# A minibinder against ribosomal RNA-processing protein 8

A phenylalanine on a β-strand lies among the hydrophobic side chains that mark this site on ribosomal RNA-processing protein 8 from *Amorphochlora amoebiformis*. The binder has 63 residues. All structures and binding outcomes described here come from computation, not measurement.

Target sequence, possibly a single domain: MLVIDPFRRSRQHNQAMQKKVESVGGADVVTSMSVLNVLPTDSDCLDHIRVCWKAAKPNGLVFFKVWAGSWPMRGTGQGQIHKSKNIWQNNRWASEFKWMITKVFGKNALIFIENNLNLIVVKKAL

Starting binder: EIIIFLVYKYGGIIFLFRKKDKKELFKELVEIFKNYDDDDDDDDDDEELFEKTLKEILKELRK

Predicted structure:
């Protein structure tokens, strides 16, 4: 099991884990748990999606799970620093990330989105 | 085939390599999402919906 954690691990550790995944030809499944919702800019989100794309094998699956915020901010897309977690939350539905995921994975990738599960599943094209 | 699992409290990437059949992959994905989906917006019925949805997604994504 390889761990990449930009909040709790060194940059060297995360780079070493990324290289390890690449050396075995990528992962069959990549999961991104509560990462996209805490990134303050679309550029940061795109960079993270690119990391996930690169980590996945062709035909591999990438799962993005996000938190869309709590009521009344849930799904508004209005970002804030969430006091209980002291971390940025962009308060977006999973579907608001679709255009960025499509941009990185390309038009041939199969994308499934379920807002009620805060879930996006992508199958990386060949 | 190596199963790579990354769980972050405030973010992470999980890499999963499998030589096992897809039924065991399905069970492990359910467990990961079940154990991680604790965001105070709890919908216990969502677990059943998640399992059904994941099964359909994996079926559709096979070919």

That phenylalanine is target Phe63, contacted by the binder's first and third helices. The binder's second strand pairs with the target backbone from Asp28 to Met33. Every mutation is made in the binder, and each candidate is compared with the running best, initially the starting design.

## The strands and adjoining positions

Candidate 1 has proline in place of both Val7, which has no steady target contact, and Gly12, whose backbone hydrogen-bonds to target Met33. Following these mutations, the complex is predicted to be about equally stable, and neither is kept. The pose shifts, but Pro12 retains the bond, presumably through its carbonyl, and packs against Met33.

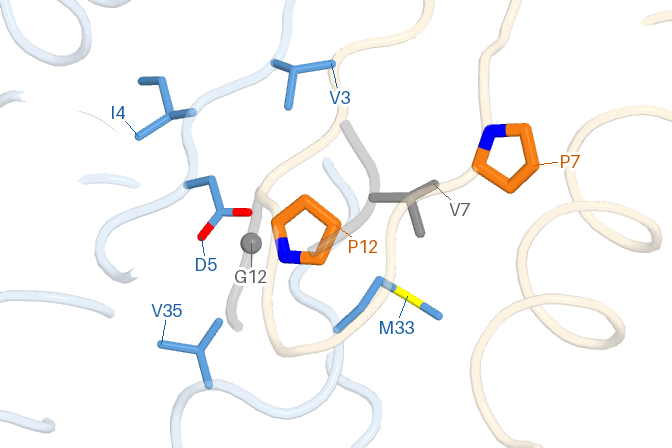
Prolines in place of Val7 and Gly12 near target Ile4 and Met33, with old side chains gray, new ones orange and target residues blue. Each close-up shows one of several predicted models, with close polar atoms joined by dashes; only those that persist from model to model count as bonds in the text.

Candidate 2 has proline in place of Ile3 and phenylalanine in place of Leu6; both original residues only graze the target's N-terminus. From what the model says, the pair likely has little effect on binding, and it is dropped. Phe6 rests on target Met1, apparently a peripheral contact.

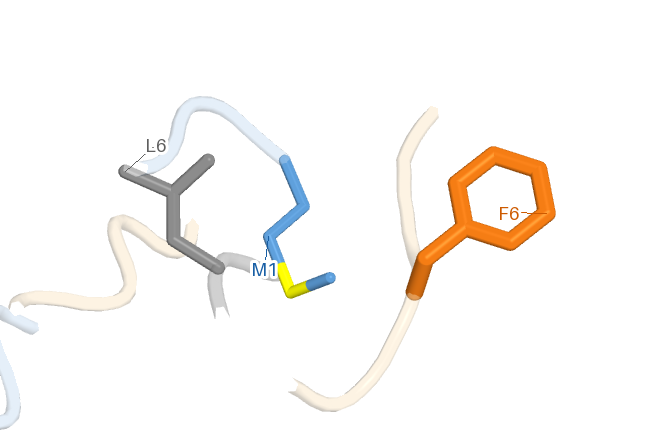
Phenylalanine in place of Leu6 beside target Met1, with the old binder laid onto the new pose.

Candidate 3 has tyrosine in place of Phe17, which lies against target Val24, Gly26 and Ala27, and asparagine in place of Leu29, which contacts target Phe63. Introduced into the running best, these mutations produce a predicted loss in binding and are discarded. The model cannot place the binder with confidence. Both add polarity at nonpolar contacts, so either could be responsible.

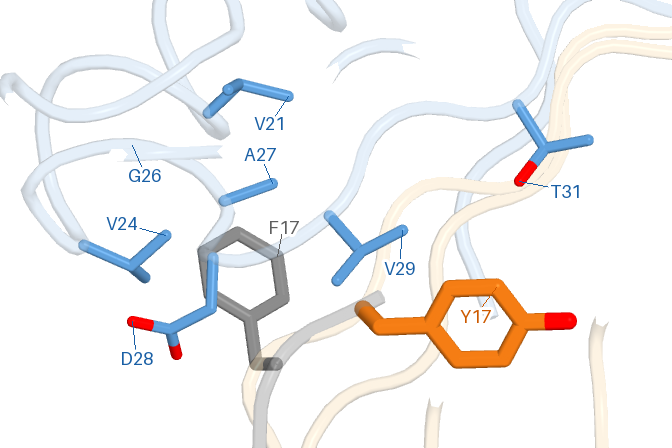
Tyrosine in place of Phe17 near target Val24, Gly26 and Ala27.

Candidate 4 has alanine in place of Tyr8, which brushes target Ile4 and Asp5, and leucine in place of Arg62, which has no steady contact. Following these mutations, the modelled complex is more stable, and this becomes the running best. Ala8 remains marginal, while Leu62 meets target Leu61. That hydrophobic pairing may explain the gain, although it is not tested alone.

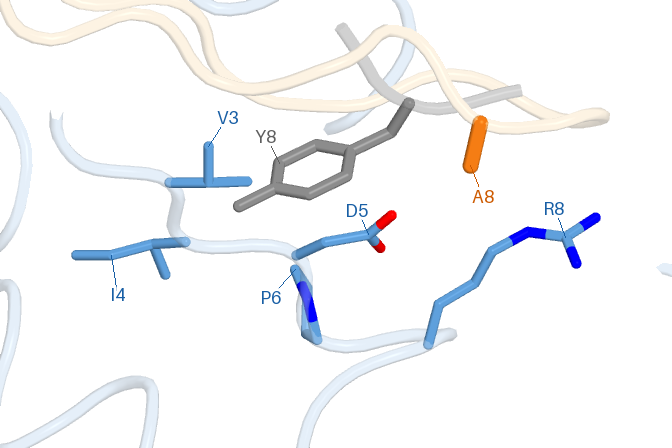
Alanine in place of Tyr8 near target Ile4, Asp5 and Arg8.

## The first helix and neighbouring strands

Candidate 5 has glutamate in place of Arg18 and Phe33, tyrosine in place of Leu29, and phenylalanine in place of Leu62. Arg18 hydrogen-bonds through its backbone to target Asp28 and sits near target Lys57. Phe33 covers target Met33, Phe63 and Lys65, while Leu29 and Leu62 contact target Phe63 and Leu61, respectively. From what the model says, the set likely diminishes binding greatly, and it is rejected. No reliable pose emerges. Placing a carboxylate against a hydrophobic patch is one plausible cost among several.

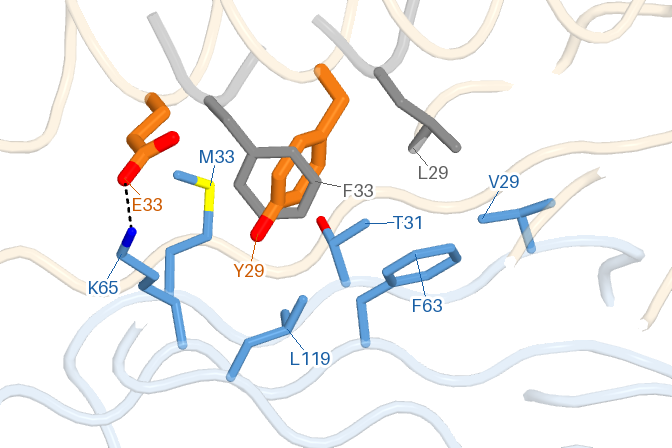
Glutamate in place of Phe33 and tyrosine in place of Leu29 near target Met33, Phe63 and Lys65.

Candidate 6 has phenylalanine in place of Leu29, again at target Phe63, and tryptophan in place of Asp46, which skims target Leu117. Introduced into the running best, the pair produces a computed loss in binding and is set aside. The binder's placement is uncertain. Asparagine, tyrosine and phenylalanine at position 29 all accompany losses, suggesting a need for leucine's shape as well as its hydrophobicity, but each comes with other mutations.

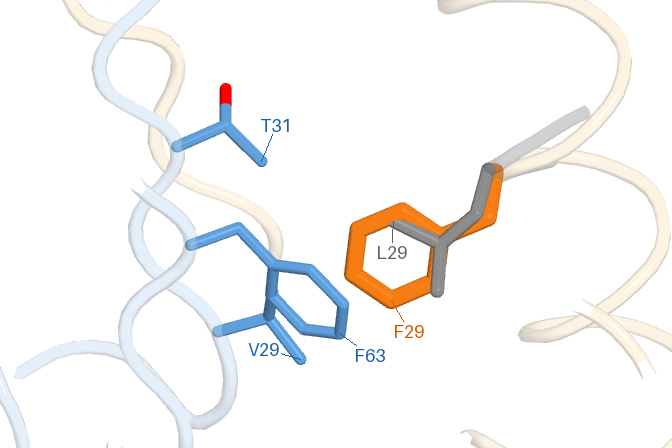
Phenylalanine in place of Leu29 near target Val29, Thr31 and Phe63.

Candidate 7 has leucine in place of Phe15, which packs against target Ile4, Val30 and Ala55, and histidine in place of Lys19, in faint contact with target Asp28. Following these mutations, predicted stability is about the same, and the running best stands. Leu15 only brushes target Val29 and Val30. The loss of packing may be offset as binder Arg18 no longer sits near the like charge of target Lys57.

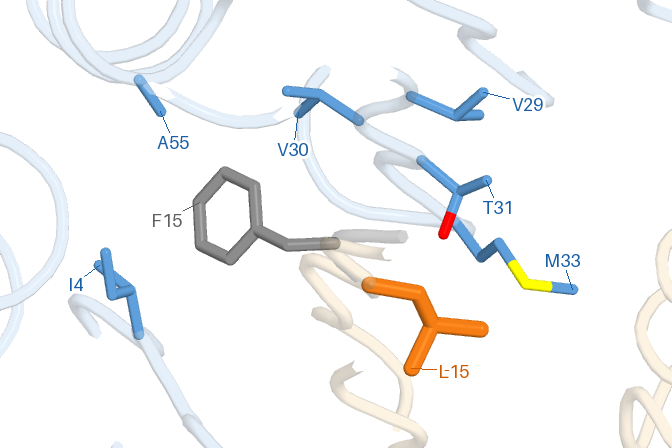
Leucine in place of Phe15 near target Ile4, Val30 and Ala55.

Candidate 8 has asparagine in place of Ala8 and tryptophan in place of Ile32, which lightly touch target Asp5 and Arg8, and target Met33, respectively. From what the model says, binding is likely little changed, and neither is retained. Trp32 hydrogen-bonds to target Thr31 and spreads over Met33, Phe63, Lys65 and Leu119. Binder Phe33 meanwhile loses target Met33 and Phe63, so one ring seems merely to displace another.

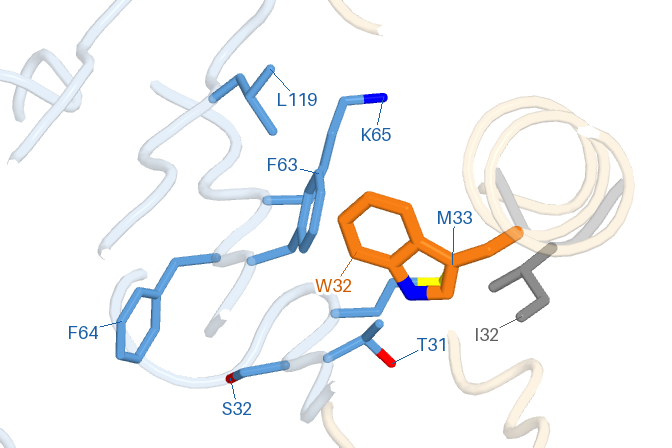
Tryptophan in place of Ile32 among target Thr31, Met33, Phe63 and Lys65.

Candidate 9 has valine in place of Leu6, which grazes target Val3, Asp5 and Arg9, and tyrosine in place of Phe33, on target Met33, Phe63 and Lys65. Introduced into the running best, they produce no net change in predicted binding and are left out. Tyr33 keeps only Lys65, while Val6 packs against target Met1 and Val3, perhaps in compensation.

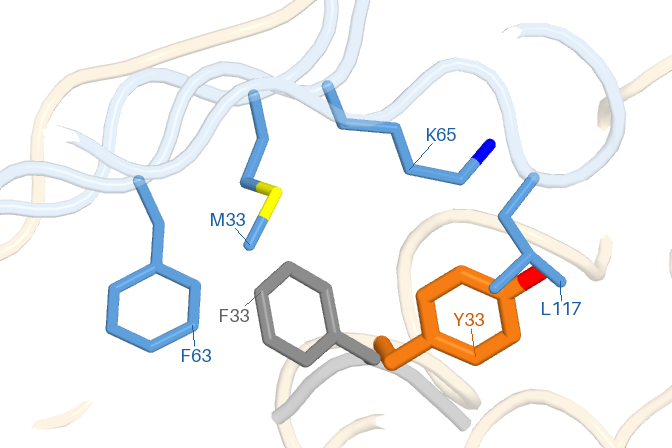
Tyrosine in place of Phe33 near target Met33, Phe63 and Lys65.

## The third helix, loops and acidic segment

Candidate 10 has leucine in place of Phe17, now against target Ala27, and phenylalanine in place of Leu49, against target Leu117. Following these mutations, the complex is expected to be more stable, and both enter the running best. In a shifted pose, Leu17 makes only light contacts, while Phe49 reaches target Glu114 as well as Leu117. The ring's wider coverage may help, but its share is not isolated.

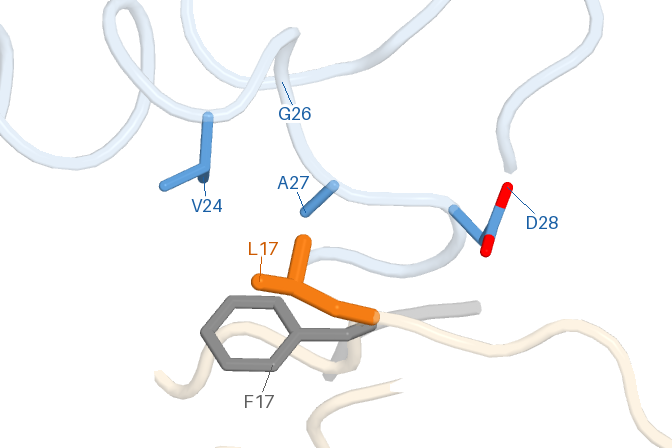
Leucine in place of Phe17 near target Val24, Ala27 and Asp28.

Candidate 11 has phenylalanine in place of Leu6, now on target Met1, and glutamate in place of Asp40, which lacks a steady partner. From what the model says, these likely leave binding much as it was, and they are not adopted. The pose moves, with Phe6 grazing target Ile4 and Glu40 grazing target Trp67, probably too lightly to matter.

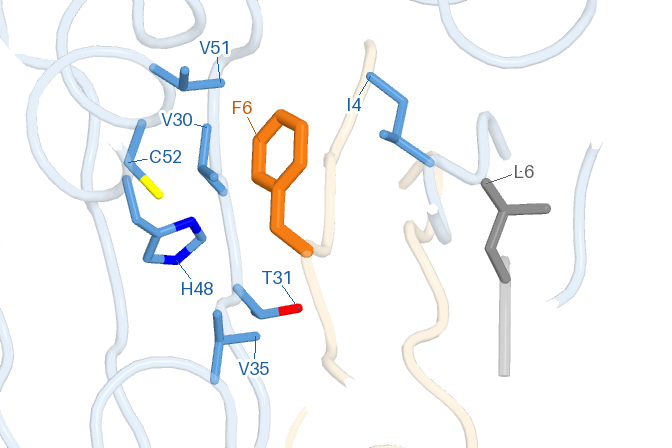
Phenylalanine in place of Leu6 near target Ile4 and Val30, with the old binder laid onto the new pose.

Candidate 12 has leucine in place of Phe50, on target Leu117, and valine in place of Ile57, on target Val121. Introduced into the running best, the pair produces a predicted gain in binding and is carried forward. Both contacts persist, and Val57 adds target Phe112, although binder Leu54 leaves target Phe63. Smaller side chains may let the helix settle more comfortably in the shifted pose.

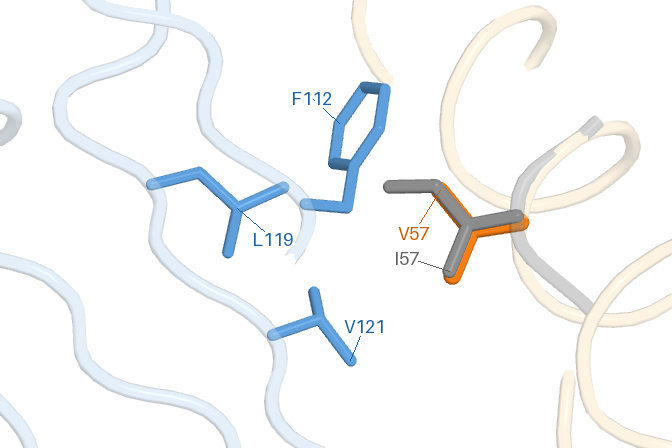
Valine in place of Ile57 near target Phe112, Leu119 and Val121.

Candidate 13 has proline in place of Val7 and arginine in place of Glu56, neither of which steadily contacts the target. Following these mutations, computed stability is essentially unchanged, so the running best remains. Pro7 and Arg56 merely brush target Arg8 and Phe112, respectively, consistent with peripheral roles.

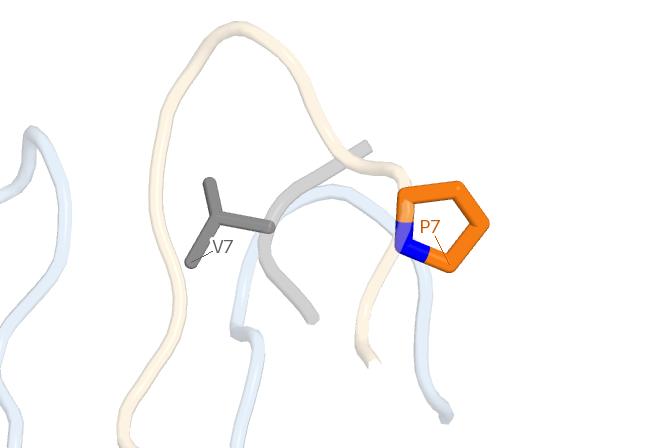
Proline in place of Val7, with the old binder laid onto the new pose and no target residue close enough to draw.

Candidate 14 has alanine in place of Phe5, proline in place of Val7, glycine in place of Asp37, and arginine in place of Asp42. Only Phe5 has a steady partner, target Met17. From what the model says, the set likely enhances binding greatly, and it becomes the running best. The new residues scarcely touch the target, but binder Ile32 gains target Thr31, Asp38 makes a backbone hydrogen bond with target Ser34, and Asp40 packs against target Trp67. Glycine's flexibility and reduced charge crowding may help the acidic segment settle, though no single mutation can be credited.

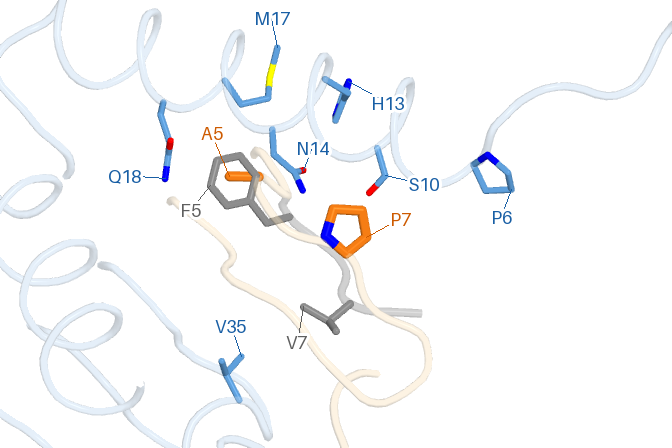
Alanine in place of Phe5 and proline in place of Val7 near target Asn14 and Met17.

## The strand pairing and chain ends

Candidate 15 has proline in place of Ile14, whose backbone hydrogen-bonds to target Thr31, and asparagine in place of Lys63, which has no steady contact. Introduced into the running best, these produce a large predicted loss in binding and are discarded. The Thr31 bonds disappear, as does the one from binder Leu16 to target Asp28. Proline lacks an amide hydrogen and probably disrupts the pairing, whereas Asn63 only grazes target Lys123.

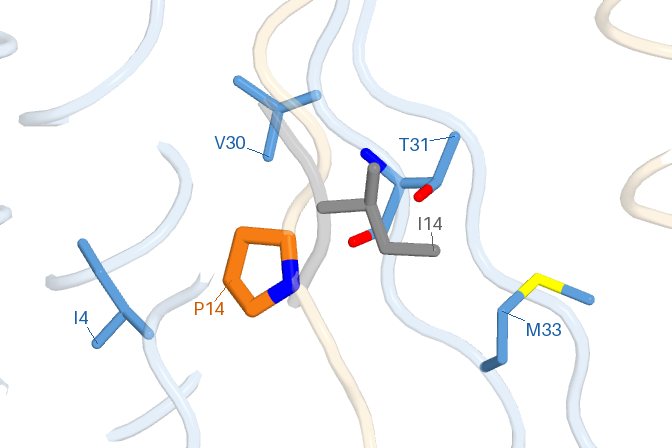
Proline in place of Ile14 near target Val30, Thr31 and Met33.

Candidate 16 has methionine in place of Ile3 and asparagine in place of Pro7, Leu54 and Leu62. Ile3 and Pro7 lack steady contacts, while Leu54 and Leu62 rest on target Phe63 and Leu61, respectively. Following these mutations, the complex is predicted to be far less stable, and none is kept. The model finds no dependable pose. Replacing the leucines with polar amides is the likeliest, though unproven, cause.

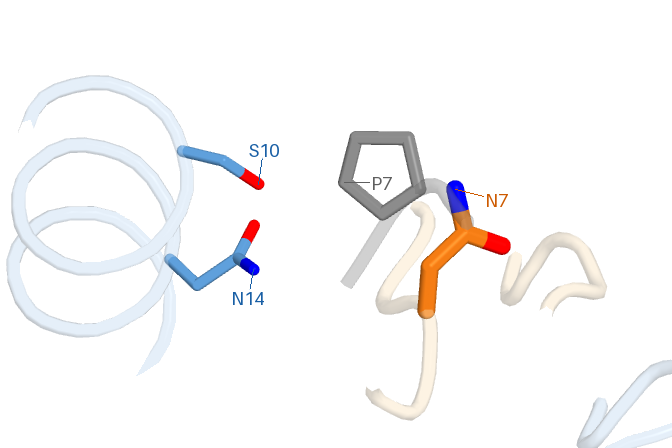
Asparagine in place of Pro7 near target Ser10 and Asn14, with the variant laid onto the earlier design's pose.

## The whole interface

Candidate 14, which inherits the mutations of candidates 4, 10 and 12, is the overall best. It has a confidently modelled interface and is predicted to bind far better than the starting design.

Final binder: EIIIALPAKYGGIIFLLRKKDKKELFKELVEIFKNYGDDDDRDDDDEEFLEKTLKEVLKELLK

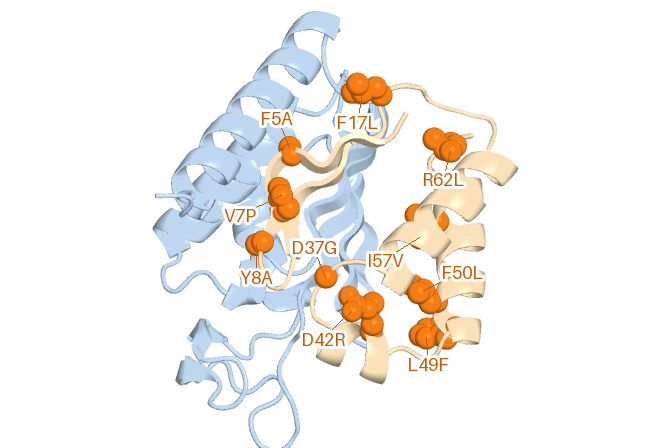
The final complex, with the target pale blue, the binder pale orange and side chains that differ from the start as orange spheres.

The predictions favor a binder strand whose backbone at positions 12, 14 and 16 pairs with target Met33, Thr31, Val29 and Asp28, with hydrophobic residues at 15 and 17. Around target Phe63, they favor binder Leu29, Phe33 and Leu54. Along the third helix and beyond, they favor Phe49 and Leu50 on target Leu117, Val57 on target Phe112 and Val121, and Leu62 on target Leu61. Binder aspartates 38, 40, 41 and 45 suit target Lys85 and Lys65, forming modelled salt bridges.

Because mutations always come in groups, preferences at single positions remain inferences. With that caveat, the predictions argue against proline at binder position 14, polar or aromatic replacements for Leu29, a charge at 33, and polar residues at 54 and 62. Extra bulk that only displaces an existing contact brings no predicted benefit.